User: How does this antibody Fv sit on its target, an HTH arsR-type domain-containing protein from Mycoplasmatota?

Target: MNQDKAMMFKALSDENRLTILELLIQGETCGCTLIDKLPISQPTMTYHLNYLANAGLITSCKEGIWKKHHVDKAKIDELIDFLTALKTSEGTCRHD

Starting design: VH: QVQLQESGPGLVAPSQSLSITCTVSGFSLTDYFINWVRQPPGKGLEWLGMINPDGDTVYNSALKSRLSISKDNSKSQVFLKMNSLHTDDTARYYCARTLSKGFDYWGQGTTLTVSS VL: DIVLTQSPASLSASVGETVTITCRASGNIKNLLAWYQQKQGKSPQLLVYSASKLADGVPSRFSGSGSGTQYSLKINSLQPEDFGSYYCQHDYSNPYTFGGGTKLEIK

Folding the sequences together gives this model.
């Protein structure tokens, strides 16, 4: 339950992985062209993409010879719901 | 603190095999690539290959047939093996880590001499 | 293989001077270029990565620039501890290669 959320937050705690997610939303869905916008080596890019996929934050599929990546918005919604619950919950100070 | 330290045999005869160990501390081998780089005496640097956090390897294509890189995450050790040694393999051998920011930490290196 | 050609091969300068070292790649390496300093008898130390990003703990008198096939390392207000050899390196394609080096000597 919270292990899945911890894995997602850990994946989000890297500046390159955040930039990758932004680029994917903007339409840079191919790992082979992501390095044009984020100058890290292709092996490092592949590592970060796999990290995001293993955390459930992106999905990947083959479209012809291309491997395309897409943000999993349902997983993003799960994180938003969790954070919203933390923000809107009222705690009580208990005293017996 | 991040540290890498190479250890090897020092002196090896031609045609034999080399095994060098890189022992790391202050970070996990499950989070970083480890690169192997060598430097012949008085000369420049040559990249040999690397191993990623998941254990996948990439080798310098000119040396690929002679190289093997492996690791033991639980011992924090990375291993470089090289077969069919020549005197031209005499060099200082380094391990260095990277993920996204170049080779940010290097070991002190270990000298290998290949001589009869 | 991508060949990195550094110039000059050696350089003498006085403390307080500004020096520039260049690295020319035989093909476009898309800013996947790092700079290292190596003092005699020591391991290399990272100065710059991704062409222009300064590594942690490196003094701001160091800066990298360039794109495509042409890259530079600039050292402002040279200090005595800056002497040594400097190498550029790319990680754009296999094999990763280093430049031939630039030896910086203090006058």
């Amino acid at each position: 339950m919270n292990q899945d959320k911890a894995m997602m937050f850990k994946a989000l705690s890297d500046e390159n992985r955040l930039t990758i997610l932004e680029l994917l939303i903007q339409g840079e869905t191919c790992g082979c062209t992501l390095i044009d916008k984020l100058p890290i080596s292709q092996p490092t890019m592949t590592y970060h993409l796999n990290y995001l996929a293993n955390a459930g934050l992106i999905t990947s599929c083959k479209e012809g010879i291309w491997k395309k990546h897409h943000v999993d918005k349902a997983k993003i919604d799960e994180l938003i719901d969790f954070l919203t619950a933390l923000k809107t919950s009222e705690g009580t100070c208990r005293h017996d | 603190q991040v540290q890498l330290q190479e250890s090897g045999p020092g002196l090896v005869a031609p045609s034999q095999s080399l095994s060098i160990t890189c022992t790391v501390s202050g970070f996990s081998l499950t989070d970083y690539f480890i690169n192997w780089v060598r430097q012949p005496p008085g000369k420049g640097l040559e990249w040999l290959g690397m191993i990623n956090p998941d254990g996948d390897t990439v080798y310098n294509s000119a040396l690929k047939s002679r190289l093997s890189i492996s690791k033991d995450n639980s011992k924090s050790q990375v291993f470089l093996k090289m077969n069919s040694l020549h005197t031209d393999d005499t060099a200082r051998y380094y391990c260095a880590r990277t993920l996204s920011k170049g080779f940010d930490y290097w070991g002190q290196g270990t000298t290998l001499t290949v001589s009869s | 293989d991508i060949v990195l050609t550094q110039s000059p091969a050696s350089l003498s300068a006085s403390v307080g001077e500004t020096v520039t070292i260049t690295c020319r790649a035989s093909g476009n390496i898309k800013n996947l270029l790092a700079w290292y300093q190596q003092k005699q008898g020591k391991s290399p130390q990272l100065l710059v990565y991704s062409a222009s990003k300064l590594a942690d703990g490196v003094p701001s008198r160091f800066s990298g620039s360039g794109s495509g096939t042409q890259y530079s390392l600039k050292i402002n207000s040279l200090q005595p501890e800056d002497f040594g050899s400097y190498y550029c390196q790319h990680d754009y394609s296999n094999p990763y290669t280093f430049g031939g080096g630039t030896k910086l000597e203090i006058k």

Advisor: The structures and binding effects here are all predictions, and experiments might show otherwise. H: and L: mark the antibody's heavy and light chains, target residues have no prefix, and each chain is numbered sequentially.

The heavy chain covers a target helix. H:F33 lies against P43, T44 and Y47, with H:M50 on P43 and H:P53 on Y47. H:L99 contacts T44, Y47 and H48, its backbone hydrogen-bonding to T44, while H:S100 hydrogen-bonds to N16 and H48. Along the preceding loop, L:L32 covers P39, I40 and S41, L:D91 meets S41, and L:S50 hydrogen-bonds to the P39 backbone. L:K30 forms a salt bridge with D36.

User: What does H:D56→A + H:L99→M + L:I29→V + L:K30→R do?

Advisor: It gives a predicted loss, so the starting design remains the parent. H:L99 and L:K30 hold the helix and D36 in the parent, while the other two positions lack steady contacts. The variant has no reliable placement, leaving the cause open.

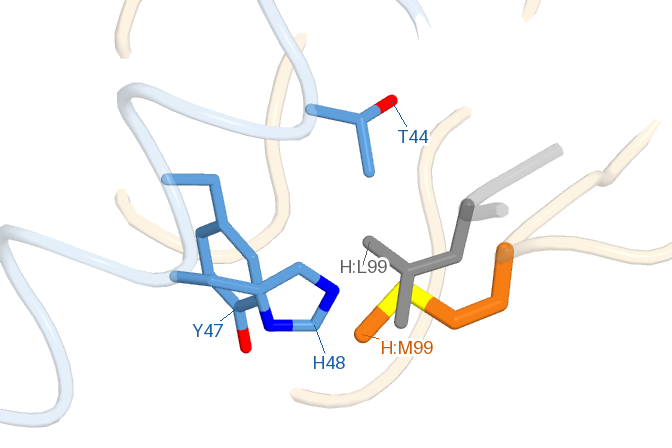
H:L99→M beside T44, Y47 and H48, with the old side chain gray, the new one orange and target residues blue. The close-ups each come from a single predicted structure, whose polar contacts are dashed; a bond that most other predictions lack is treated as absent in the text.

User: And H:T98→S + H:L99→M + L:K30→R + L:N94→A?

Advisor: This variant is predicted to bind far worse. Flexible methionine may fit the helix less well than branched leucine, but there is no trustworthy complex to check. H:T98 and L:N94 could also matter, despite having no lasting target contact.

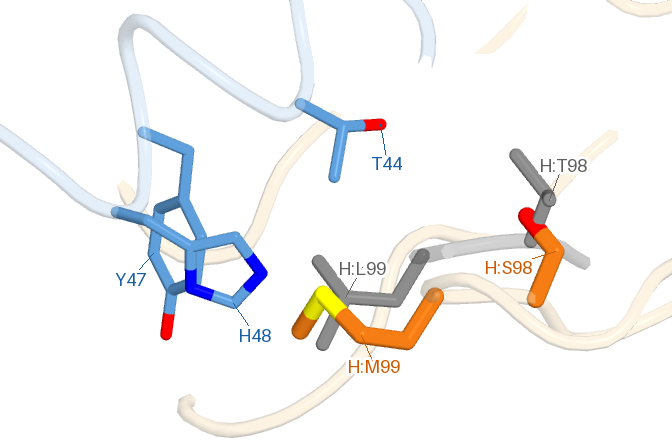
H:L99→M + H:T98→S with T44, Y47 and H48.

User: What about H:P53→T + L:D91→E + L:Y96→L?

Advisor: A large predicted loss. The mutations remove the rigid proline against Y47, lengthen the acid against S41, and replace a tyrosine grazing S41 and P43. Any of these could disturb the fit, and the new contacts are uncertain.

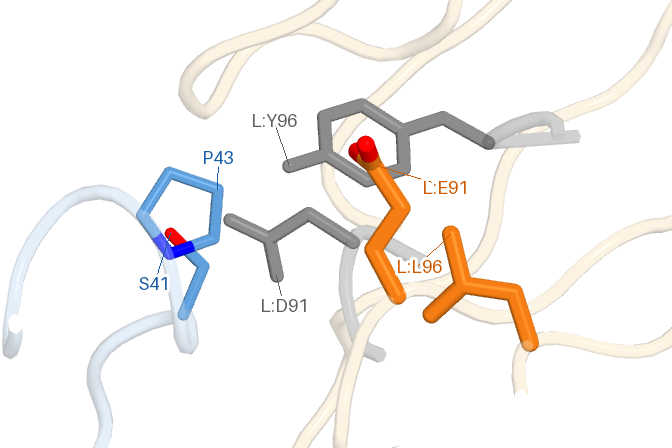
L:D91→E + L:Y96→L with S41 and P43.

User: What happens with L:N94→A alone?

Advisor: It is predicted to bind far worse. The asparagine has no steady target contact, and the alanine variant cannot be placed reliably, so contacts do not explain the result.

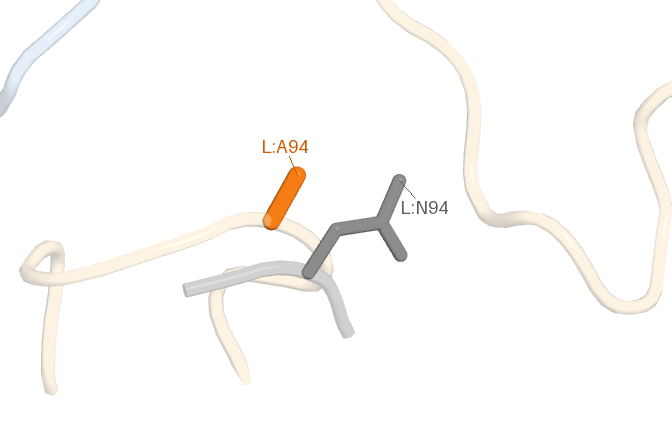
L:N94→A, with no target residue close enough to draw.

User: How does H:D31→E + L:K30→L + L:N31→T + L:D91→L fare?

Advisor: The predicted loss is large, and the parent stays. Leucine cannot replace the L:K30 salt bridge to D36, and L:D91→L removes a polar neighbor of S41. H:D31 and L:N31 only brush Y47 and P39, respectively. Losing the charges may matter, but the variant's position is unresolved.

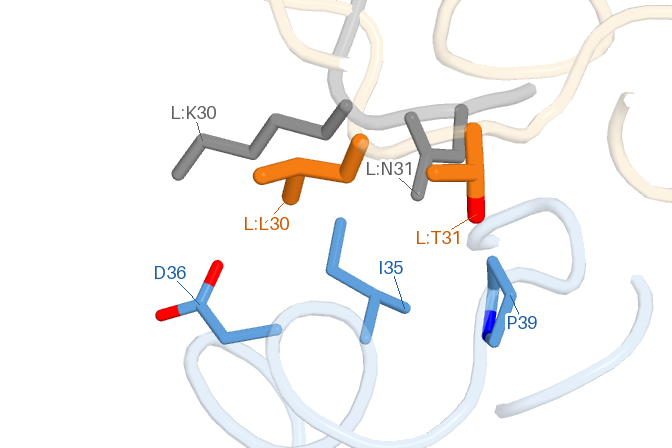
L:K30→L + L:N31→T with I35, D36 and P39, the variant overlaid on the parent's pose.

User: And H:D54→M + H:V58→Y + L:K30→R + L:Y92→F?

Advisor: This is a predicted gain, and the variant becomes the parent. Where H:D54 only skims Y47, H:M54 lies along Y47, N50 and Y51. H:Y58 reaches P43, which valine does not. L:R30 keeps the D36 salt bridge, and L:F92 gains a backbone-to-backbone hydrogen bond with Q42. Nearby, L:Y96 now hydrogen-bonds to S41 and rests on P43.

In exchange, H:L99 leaves H48, and H:S100 loses its bonds to N16 and H48. Methionine against tyrosines and an aromatic ring against proline are plausible sources of the gain, though no mutation is isolated.

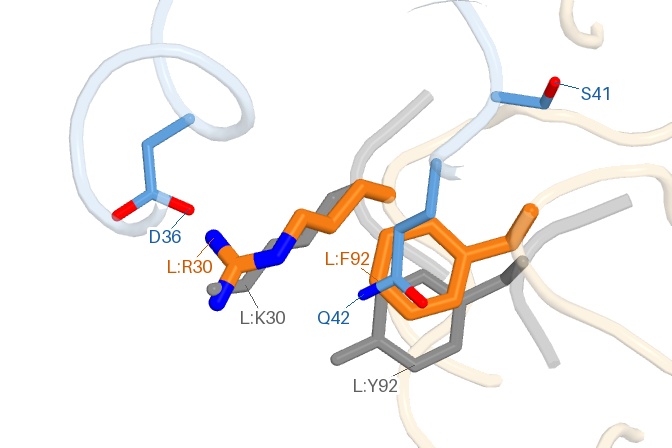
L:K30→R + L:Y92→F with D36, S41 and Q42.

User: What comes of H:M54→D + H:Y58→L + L:F92→L?

Advisor: A large predicted loss, with no dependable pose. A short acid probably cannot cover Y47 and Y51 as methionine does, and leucine offers P43 no aromatic face. The L:F92 bond to Q42 uses the backbone, so any effect on it would be indirect.

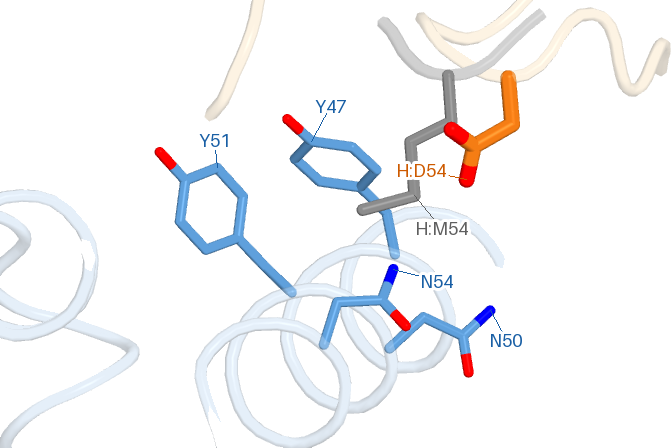
H:M54→D with Y47, N50, Y51 and N54.

User: What about H:F33→H + H:L99→R + L:R30→H + L:S93→Y?

Advisor: It is predicted to bind worse, and it sits differently. H:H33 meets T33 instead of P43, T44 and Y47, while H:R99 leaves that helix and grazes D36. L:H30 trades the salt bridge for contact with T19 and a hydrogen bond to E22. L:Y93 lies on Q26, whereas serine skims Q42 and P43. Making two central hydrophobic residues polar may help drive the move.

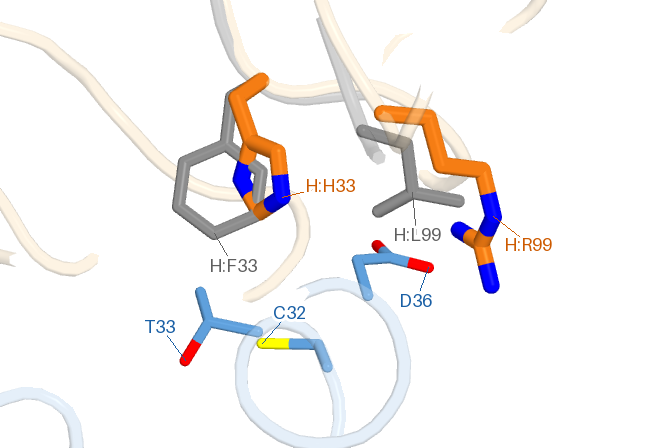
H:F33→H + H:L99→R with C32, T33 and D36, the parent overlaid on the variant's pose.

User: And H:F33→L + H:N52→L + H:M54→W + H:L99→S?

Advisor: The variant is predicted to bind much worse. All four parent residues touch Y47, though H:N52 does so only lightly. Shrinking H:F33 and H:L99 while enlarging H:M54 may spoil the fit around that ring, but no clear arrangement emerges.

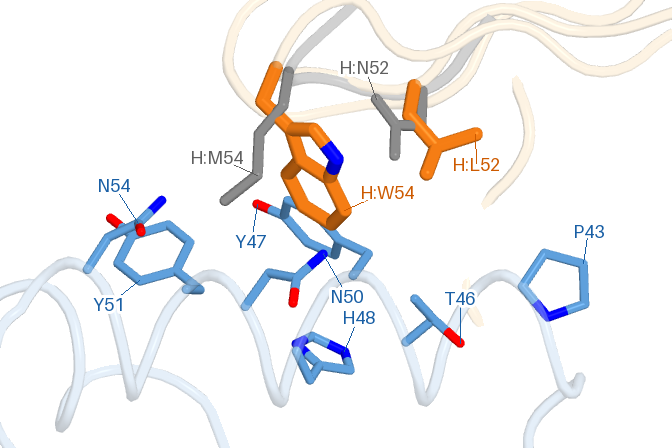
H:M54→W + H:N52→L near Y47, N50 and Y51, superposed on the parent's pose.

User: How does H:F33→M + H:Y58→T + L:L32→G + L:D91→N compare?

Advisor: It brings a large predicted loss. Both heavy-chain mutations remove rings from P43, and glycine deletes the side chain covering P39 and I40. L:D91 has only a glancing contact with S41. Reduced nonpolar coverage is a reasonable guess, without a reliable complex to confirm it.

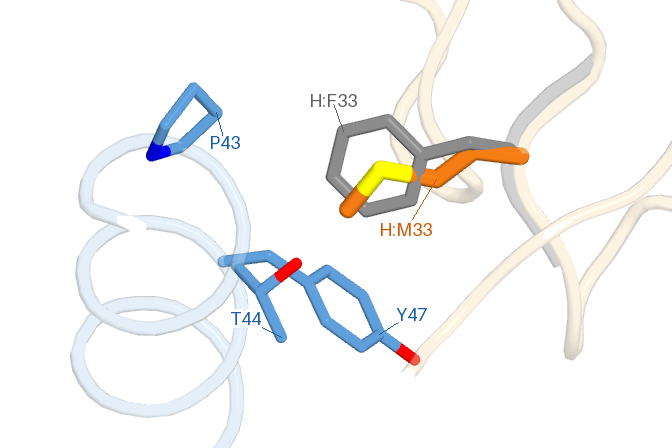
H:F33→M with P43, T44 and Y47, superposed on the parent's pose.

User: What does H:P53→Q + H:Y58→R + L:L32→F + L:Y96→F do?

Advisor: It is predicted to bind far worse, leaving the parent unchanged. L:F96 lacks the hydroxyl for bonding to S41, L:F32 adds bulk where leucine meets P39 and I40, and flexible polar residues replace rings against Y47 and P43. The placement is too uncertain to separate these effects.

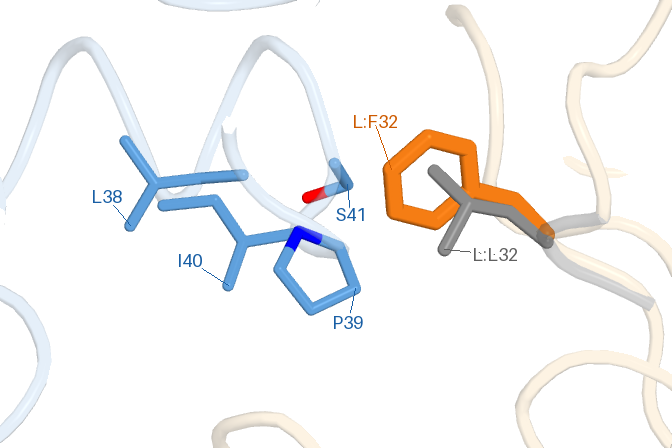
L:L32→F with L38, P39, I40 and S41, superposed on the parent's pose.

User: And H:S100→E alone?

Advisor: A predicted gain, making this the new parent. Serine only brushes N16, P39 and I40, whereas glutamate hydrogen-bonds to N16 and H48 and lies against I40. Its longer reach apparently recovers the starting design's polar partners, outweighing any repulsion from nearby D14.

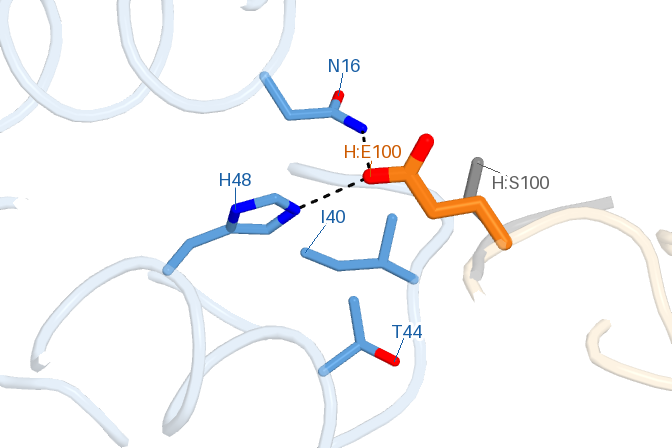
H:S100→E with N16, I40, T44 and H48.

User: What about H:N52→D + H:D56→A + L:N94→A?

Advisor: This variant is predicted to bind better, and all three mutations carry forward. H:D52 grazes Y47 as asparagine does, H:A56 gives up a faint contact with N50, and L:A94 just reaches P43. Elsewhere, H:M54 extends to N54 and L:S93 eases off Q42.

These small shifts do not clearly explain the gain. L:N94→A alone is a large predicted loss in the starting design, so its effect may depend on the surrounding sequence.

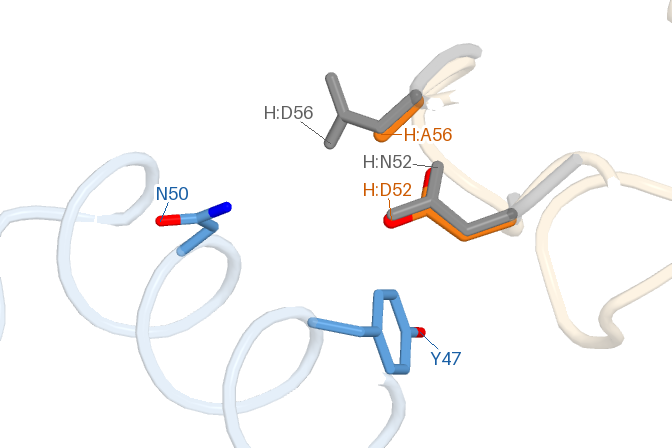
H:N52→D + H:D56→A with Y47 and N50.

User: How does H:Y58→K fare?

Advisor: The predicted loss is large. Tyrosine rests on P43, but lysine finds no steady partner, and H:M54 also loses N54. This single mutation suggests that a broad ring suits the proline much better than a flexible, charged chain.

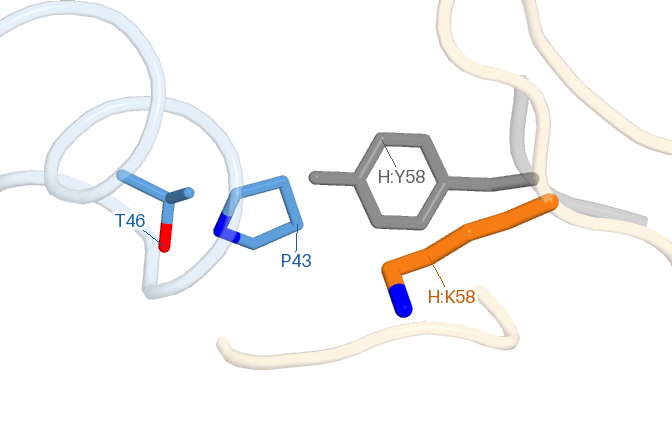
H:Y58→K with P43 and T46.

User: And H:F33→I?

Advisor: It is predicted to bind worse. Phenylalanine spans P43, T44 and Y47, while isoleucine merely skims T44. L:S93 regains Q42, which does not compensate. Hydrophobicity alone seems insufficient here without the ring's reach and flat shape.

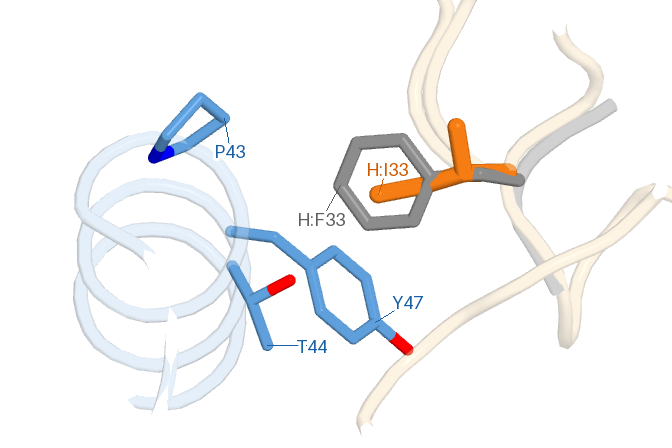
H:F33→I with P43, T44 and Y47.

User: What happens with H:D52→N + H:M54→E + H:L99→F + H:E100→Y?

Advisor: The result is a predicted loss. H:N52 still grazes Y47, and H:E54 keeps Y47 but drops N50, Y51 and N54. H:F99 contacts Y47 and H48 without the backbone bond to T44. H:Y100 retains N16, H48 and I40 and adds a hydrogen bond to D14, yet H:F33 loses T44 and Y47. The thinner coverage of the helix probably outweighs that added bond.

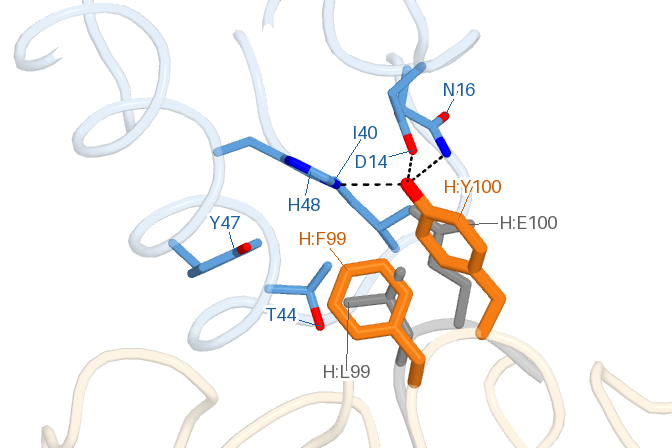
H:E100→Y + H:L99→F with D14, N16, I40, T44, Y47 and H48.

User: What about L:A94→T?

Advisor: Predicted binding is about the same, and the parent is kept. Both side chains only brush P43. The L:Y96 hydrogen bond to S41 disappears, which suggests that it is dispensable in this setting.

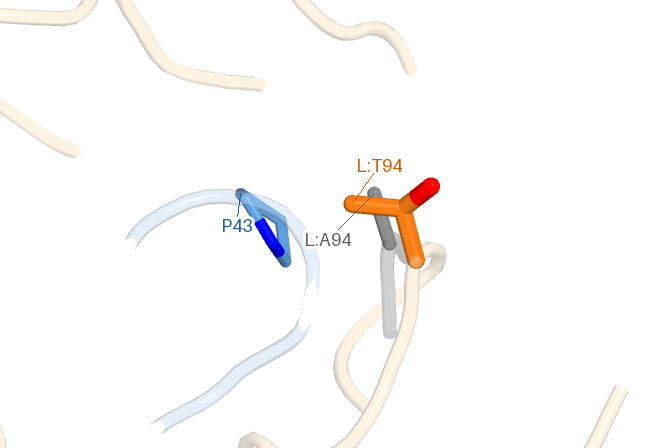
L:A94→T with P43.

User: Which design is best overall?

Advisor: The current parent, carrying H:N52→D + H:D54→M + H:D56→A + H:V58→Y + H:S100→E + L:K30→R + L:Y92→F + L:N94→A. It is predicted to bind far better than the start, with a confidently modelled interface.

Final design: VH: QVQLQESGPGLVAPSQSLSITCTVSGFSLTDYFINWVRQPPGKGLEWLGMIDPMGATYYNSALKSRLSISKDNSKSQVFLKMNSLHTDDTARYYCARTLEKGFDYWGQGTTLTVSS VL: DIVLTQSPASLSASVGETVTITCRASGNIRNLLAWYQQKQGKSPQLLVYSASKLADGVPSRFSGSGSGTQYSLKINSLQPEDFGSYYCQHDFSAPYTFGGGTKLEIK

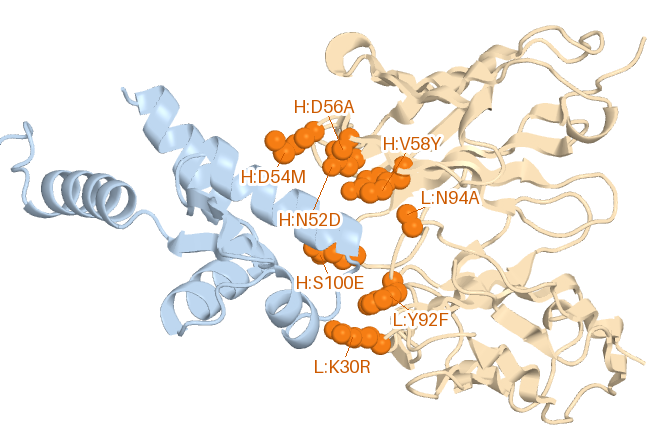
The whole final complex, with the target pale blue, the binder pale orange and side chains that differ from the start as orange spheres.

User: What does this target want from a binder?

Advisor: The predictions favor broad, mostly nonpolar coverage of the helix from P43 to N54, with polar contacts alongside. Single mutations give the clearest support to aromatic rings at H:F33 and H:Y58 around P43, and to H:E100, a hydrogen-bond acceptor long enough to reach N16 and H48.

With less certainty, since they change only in combinations, the predictions also favor flexible, nonpolar H:M54 along Y47 and Y51, H:P53 and H:L99 against Y47, hydrophobic L:L32 on I40, and a positive charge such as L:R30 facing D36. Backbone hydrogen bonds from H:L99 to T44 and L:F92 to Q42 complete the fit.

They disfavor trading the H:F33 ring for a branched chain or the H:Y58 ring for a charged one. Combinations that put charge at H:M54 or H:L99, or remove the charge facing D36, are also predicted to bind worse.